User: The target is a probable dihydroxyacetone kinase regulator from Eubacteriales, possibly just one domain of it.

Target sequence: MSMLTMKTIMQTFSEMIEEMPFDKITVLALVKRCEINHNTFYYHFQDLYELLDKWIQYEIDKLVKTLEDPTDLKAEMKAIFQACKEYPKIINHILSSLSKEQLEYHFFIKTEDSISKYIKKQLEDAGKYLSDEQIQSTAEFCRFALAGYFLKFNYMQPKPDVDEYVNHFEWIFDDLVHWTLESRE

Starting binder, a 65-residue minibinder: MSEELIKEMKEIFNEAYEVLMEINKELRENSGVKNRDDYRALYEAFSSLADFGALIYRLEKAVKQ

This is the structural model for those sequences.
Amino acid sequence: MSMLTMKTIMQTFSEMIEEMPFDKITVLALVKRCEINHNTFYYHFQDLYELLDKWIQYEIDKLVKTLEDPTDLKAEMKAIFQACKEYPKIINHILSSLSKEQLEYHFFIKTEDSISKYIKKQLEDAGKYLSDEQIQSTAEFCRFALAGYFLKFNYMQPKPDVDEYVNHFEWIFDDLVHWTLESRE
Amino acid sequence: MSEELIKEMKEIFNEAYEVLMEINKELRENSGVKNRDDYRALYEAFSSLADFGALIYRLEKAVKQ
Repeated sequence: MSMLTMKTIMQTFSEMIEEMPFDKITVLALVKRCEINHNTFYYHFQDLYELLDKWIQYEIDKLVKTLEDPTDLKAEMKAIFQACKEYPKIINHILSSLSKEQLEYHFFIKTEDSISKYIKKQLEDAGKYLSDEQIQSTAEFCRFALAGYFLKFNYMQPKPDVDEYVNHFEWIFDDLVHWTLESRE
Repeated sequence: MSEELIKEMKEIFNEAYEVLMEINKELRENSGVKNRDDYRALYEAFSSLADFGALIYRLEKAVKQ
């Protein structure tokens, strides 16, 4: 696989998703604009949804590389929200085109590992222990809540200040595990 | 006094949390998610509960200062 070919496909897709909603993009239009053949696209991707999935990860990885601490979930969320605020056409073109199942995939299924790792790190830093079941339950709550906050942010007009918005729910990053479980006693 | 009220608010939060998790389980077991309205309502309920948690968190910090 050529890194140049993959980079060209990702860049062309970025241009097209800014110009039009995702559900209006076709493989034929993409490969024509990339100046590659149809078979080259299908060598790398099963369909445009796989391209979208890989493209989202590619863009997130670029944001994470600019962070001083790549494991800092709060900083990562601020960077993502800021990118969404700076590129509202792209985000609107994606969100308006995704089915419910695709929204669940991108916000709930893909984030499972990173949220669980974050919670484990918070526990270790505090010298505390939760069972695997308790970690999964807490991570599930975080994933649903963060997805809700992300969707609300992207539909707001005008969009709020990112630091103020993320700071509104910072307790999820800092205290949820300790506070929620302490309260059950 | 204020600490007791914070504790009561946290207990209410935890009870609501358990109810929402039960609703989530029932929705997933009965039919799975079929449209955006079902998932949107679920996301909105969880984010609303998280807003309540954020309120409790800020009140707790204010009481301890």

What is the site like?

Model: It is mostly helical. The target presents aromatic F141, F144, Y149 and W179 alongside polar K100, H168 and D175, and two binder helices lie against it. All structures here are models, and all binding outcomes are predictions drawn from them, not measurements.

User: What happens when the binder gets E18L and L49I?

Model: E18, in helix 1, forms a salt bridge with target R184, and L49, in helix 2, rests against target F141. The pair is predicted to be neutral. I49 keeps the hydrophobic contact while L18 only grazes R184, so the bridge seems dispensable. The starting binder remains the best design so far.

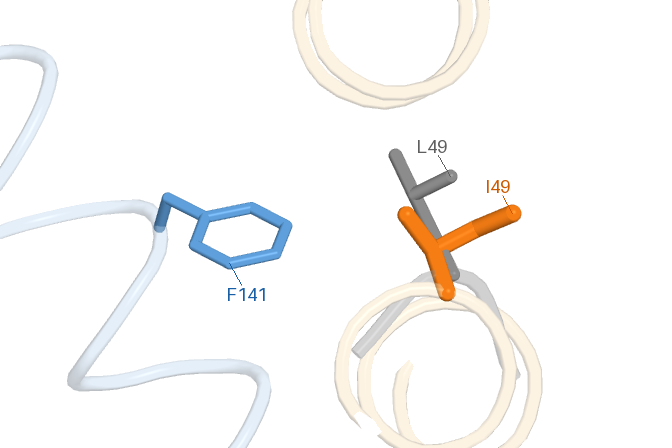
L49I beside target F141, with the old side chain gray, the new one orange and target residues blue. Dashes in these pictures mark polar contacts in a single prediction; the text goes by what most predictions agree on, which may be fewer bonds.

User: And R58T?

Model: R58, in helix 2, just brushes target H168. The mutant ranks about the same. T58 makes no lasting contact, and there was probably little to lose.

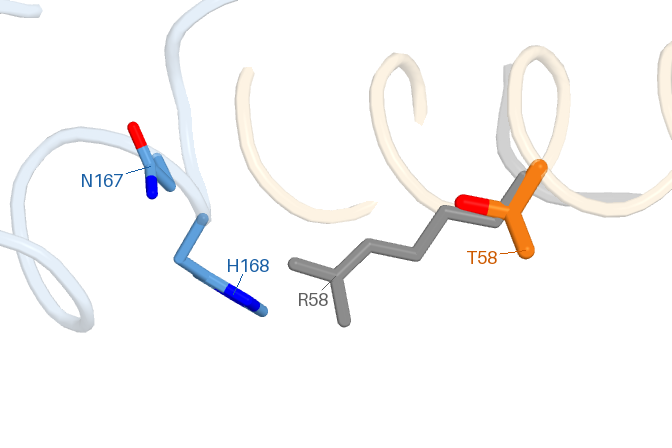
R58T with target N167 and H168.

User: What about F13S with L49F?

Model: F13, in helix 1, nestles against target F141, W171 and W179, and L49 also meets F141. This mutant ranks lower, and no reliable complex emerges. Serine may strip away hydrophobic surface, or phenylalanine may crowd F141; the two effects cannot be separated.

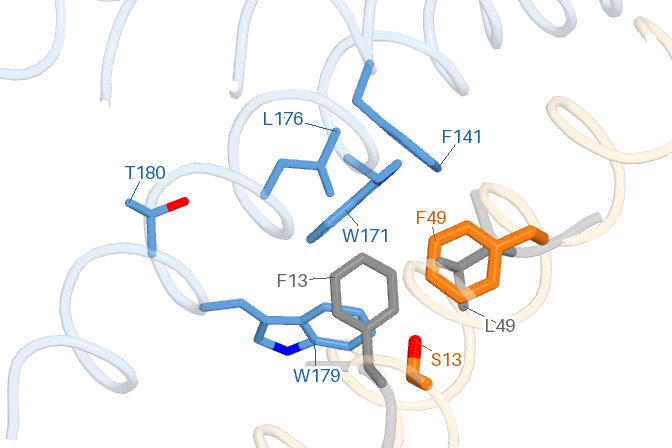
F13S and L49F with target F141, W171 and W179.

User: How does V33Y fare?

Model: V33 lies in the binder's loop, without steady target contact. The modelled interaction is essentially unchanged. Y33 reaches target F144, but this added aromatic contact brings no evident gain.

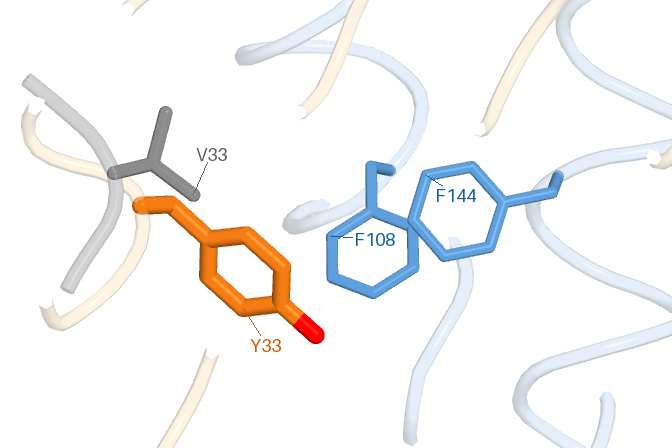
V33Y with target F108 and F144, the old binder overlaid on the new pose.

User: What do E11H and A50L do?

Model: E11, in helix 1, skims target S183. A50, in helix 2, sits against target Y149, and its backbone hydrogen-bonds to target W171. The combination is computed to be unfavorable, leaving the placement uncertain. Leucine may be too large for alanine's space, though E11H could contribute.

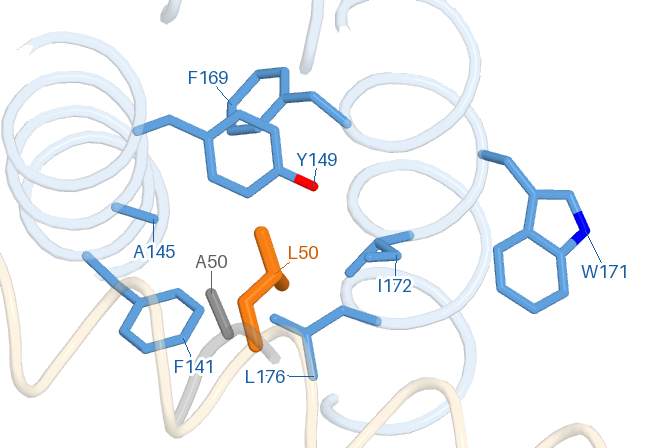
A50L with target F141, A145, Y149 and W171.

User: And F13L?

Model: This replaces the ring lying against target F141, W171 and W179. The ranking hardly moves. L13 retains only W179, while the binder shifts and gains hydrogen bonds from N24 to target K100 and from R36 to target Y155. A smaller hydrophobic residue seems tolerable, perhaps because those contacts compensate.

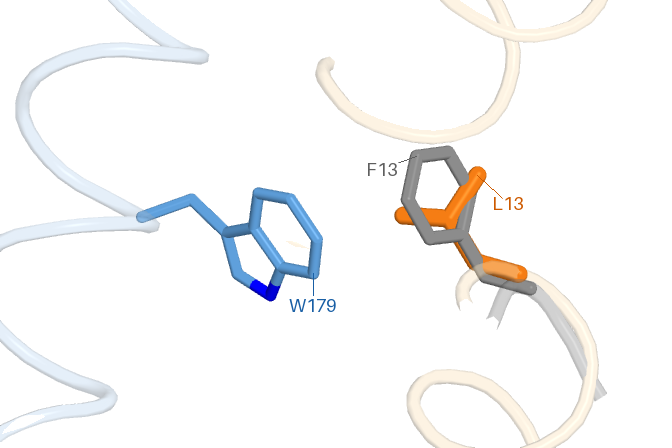
F13L with target W179, the old binder overlaid on the new pose.

User: What comes of M21Y?

Model: M21, in helix 1, leans on target E140. The edit is predicted to be neutral. Y21 hydrogen-bonds to target S137 instead, and binder Y43 to target E104. Such bonds may barely repay the cost of displacing water.

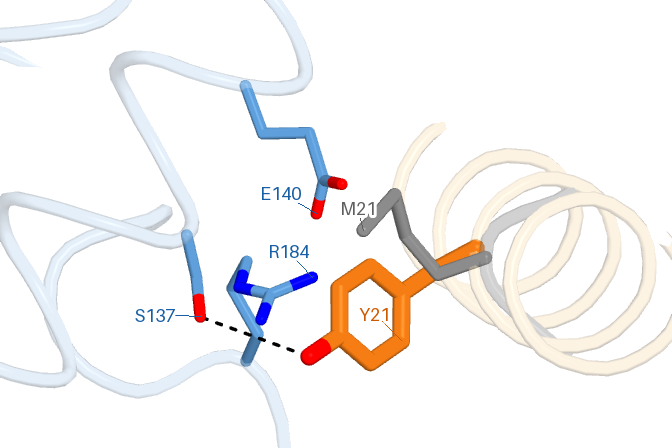
M21Y with target S137 and E140.

User: What about A50K?

Model: A50 is the small residue next to target Y149 and W171. This mutant is predicted to bind more weakly, and its position on the target is unresolved. Lysine probably forces length and charge into a tight, largely nonpolar space. Together with the leucine mutant, this suggests that position 50 needs to stay small.

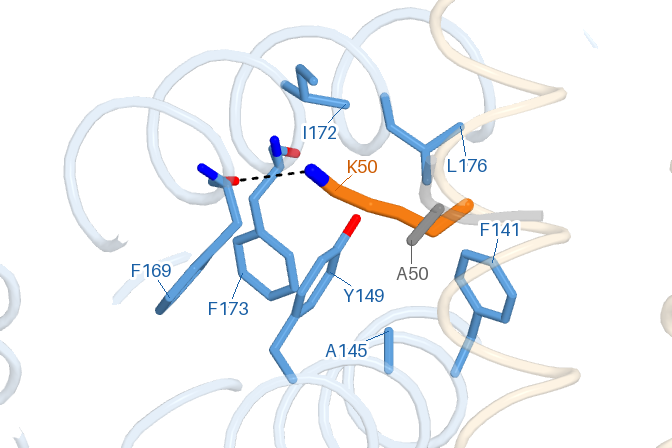
A50K with target F141, A145, Y149 and I172.

User: And S47N with L49K?

Model: S47, in helix 2, lies against target G148, and L49 against target F141. The modelled interaction gets weaker, with no dependable arrangement to inspect. Burying lysine's charge beside an aromatic ring is a plausible cause, but asparagine may share the blame.

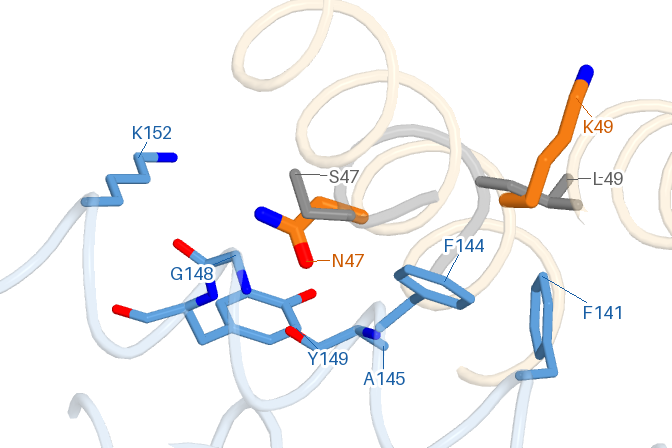
S47N and L49K with target F141, G148 and Y149.

User: How does Y57V do?

Model: Y57, in helix 2, covers target W171 and D175 and hydrogen-bonds to the latter. The mutant ranks about level with the best design so far. V57 only brushes those residues and target W179, so the ring and hydroxyl appear nonessential here.

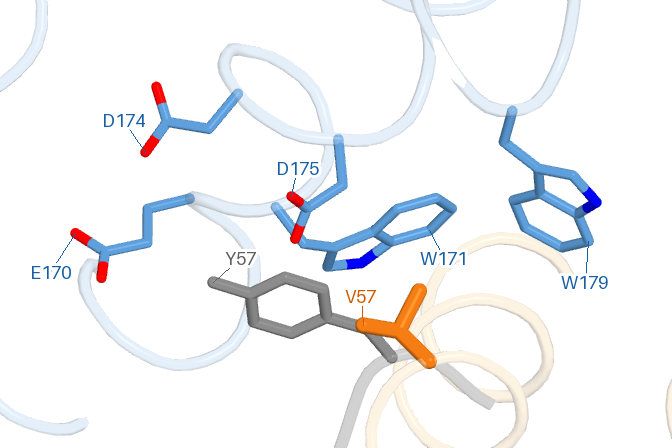
Y57V with target W171, D175 and W179.

User: What about E11R with R58Y?

Model: E11 and R58 make glancing contact with target S183 and H168, respectively. Little change is computed. R11 finds no steady partner and Y58 just grazes target N167, suggesting that both positions are peripheral in this pose.

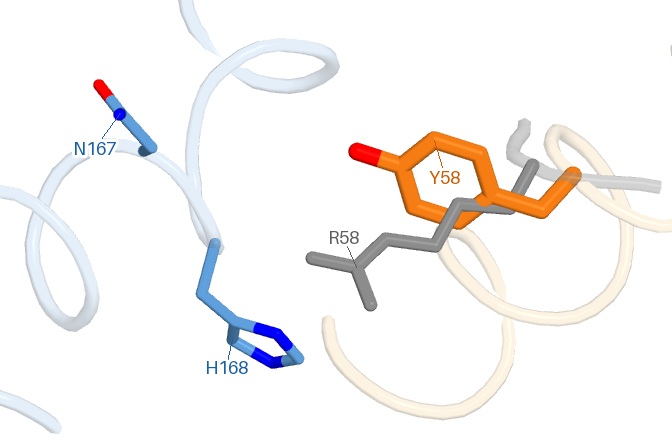
R58Y with target N167 and H168.

User: And S47L with R58Q?

Model: S47 meets target G148, while R58 skims target H168. These edits are predicted to be neutral. L47 still rests on G148, and Q58 has no stable target contact. Position 47 can apparently accommodate a larger nonpolar side chain.

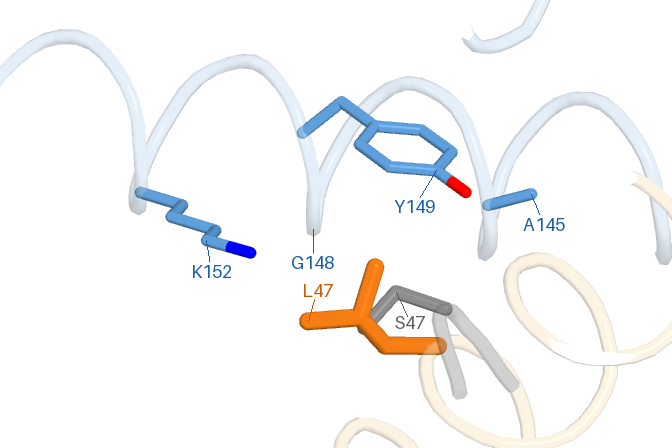
S47L with target A145, G148 and Y149.

User: What does D51E do?

Model: D51, in helix 2, sits against target Y149, hydrogen-bonding to it and to target H168, with a backbone bond to Y149 as well. The mutant ranks far higher and becomes the best design so far.

E51 loses the backbone bond but keeps hydrogen bonds to both residues, and now presses against target H168 and I172. The binder shifts, bringing its N24 and L27 onto target K100 and its Y39 onto target S99. Glutamate's extra methylene likely lets the same acidic group reach its partners while the helices settle into a better fit.

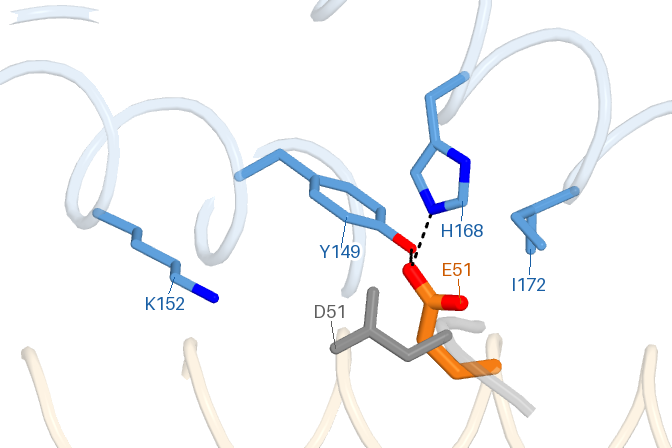
D51E with target Y149, H168 and I172.

User: With E51 in place, what about Y39V and S47A?

Model: Y39, in helix 2, now touches target S99 and K100, and S47 lies against target A145, G148 and Y149. The pair is predicted to be beneficial, so both edits join E51 in the best design so far.

V39 keeps only K100, and A47 keeps all of serine's neighbors. Alanine favors helices and avoids burying a hydroxyl, which may suit this close approach. Valine might also relieve crowding, and neither edit can be credited alone.

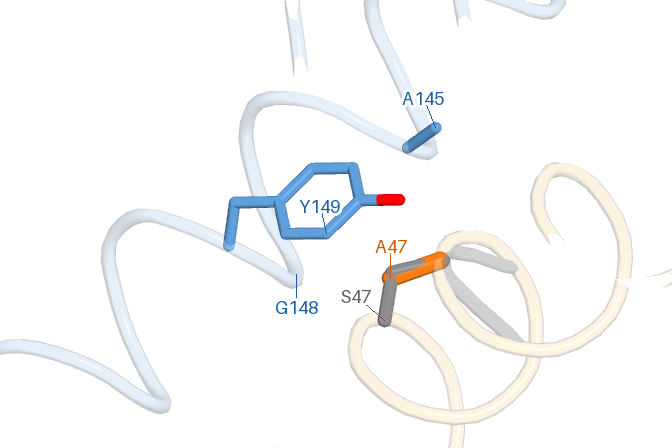
S47A with target A145, G148 and Y149.

User: How do R40V and A54S fare on that design?

Model: Both sit in helix 2, R40 against target L151 and Y155, and A54 against target I172 and D175. The predicted interaction is about as strong as before. V40 retains only Y155, while S54 keeps alanine's contacts and adds a hydrogen bond to D175. A gain could be masking a loss, or both edits could matter little.

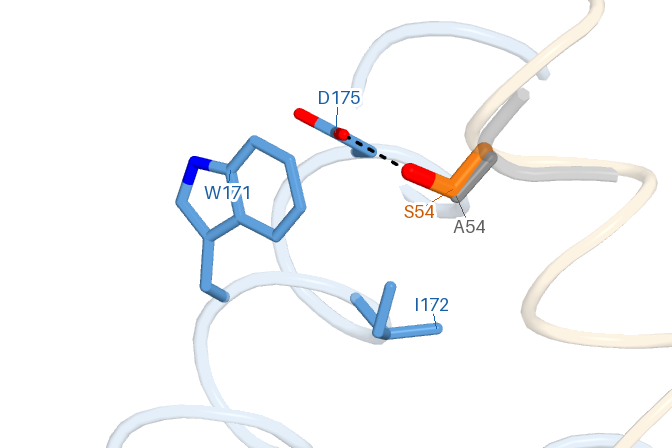
A54S with target I172 and D175.

User: And A54S alone?

Model: Again the alanine beside target I172 and D175 changes, this time with R40 retained. It is computed to be neutral. The hydrogen bond to D175 reappears without apparent benefit, which suggests that R40V also costs little.

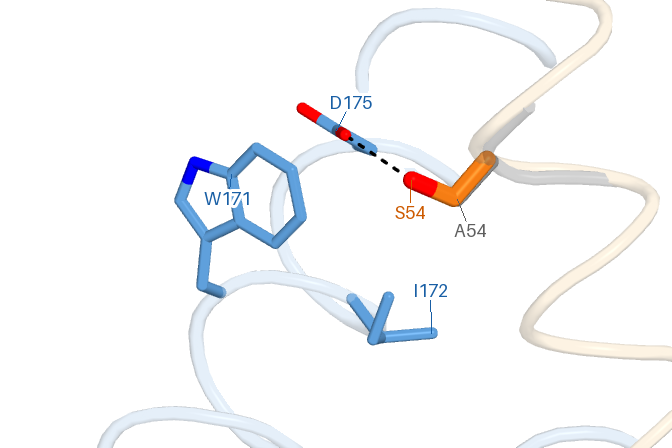
A54S alone, with target I172 and D175.

User: Which design is best overall?

Model: The one carrying Y39V, S47A and D51E. It is predicted to bind far more tightly than the starting binder, and its interface is modelled with confidence.

Final sequence: MSEELIKEMKEIFNEAYEVLMEINKELRENSGVKNRDDVRALYEAFASLAEFGALIYRLEKAVKQ

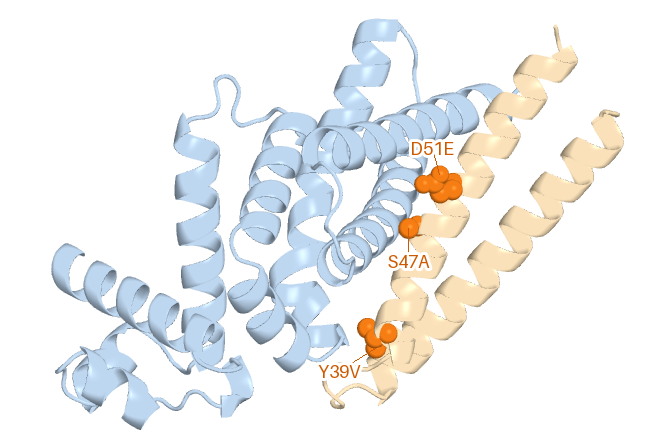
The final complex, with the target pale blue, the binder pale orange and the side chains that differ from the start as orange spheres.

User: What does this target want from a binder?

Model: The predictions most clearly favor glutamate over aspartate at binder position 51, reaching target Y149, H168 and I172. They also favor alanine at 47, against target A145, G148 and Y149, when paired with valine at 39 beside target K100.

Target F141 and F144 are covered by hydrophobic binder residues, including F13, Y17, M21, F46 and L49. Leucine is tolerated at 13 and isoleucine at 49. Binder Y43 spans a broad patch from target K100 to L151, though no edit tests its importance.

The models favor keeping position 50 small and avoiding lysine there. They also disfavor F13S with L49F, E11H with A50L, and S47N with L49K. Extra hydrogen bonds from position 21 or 54, or an added ring at 33, bring no predicted gain.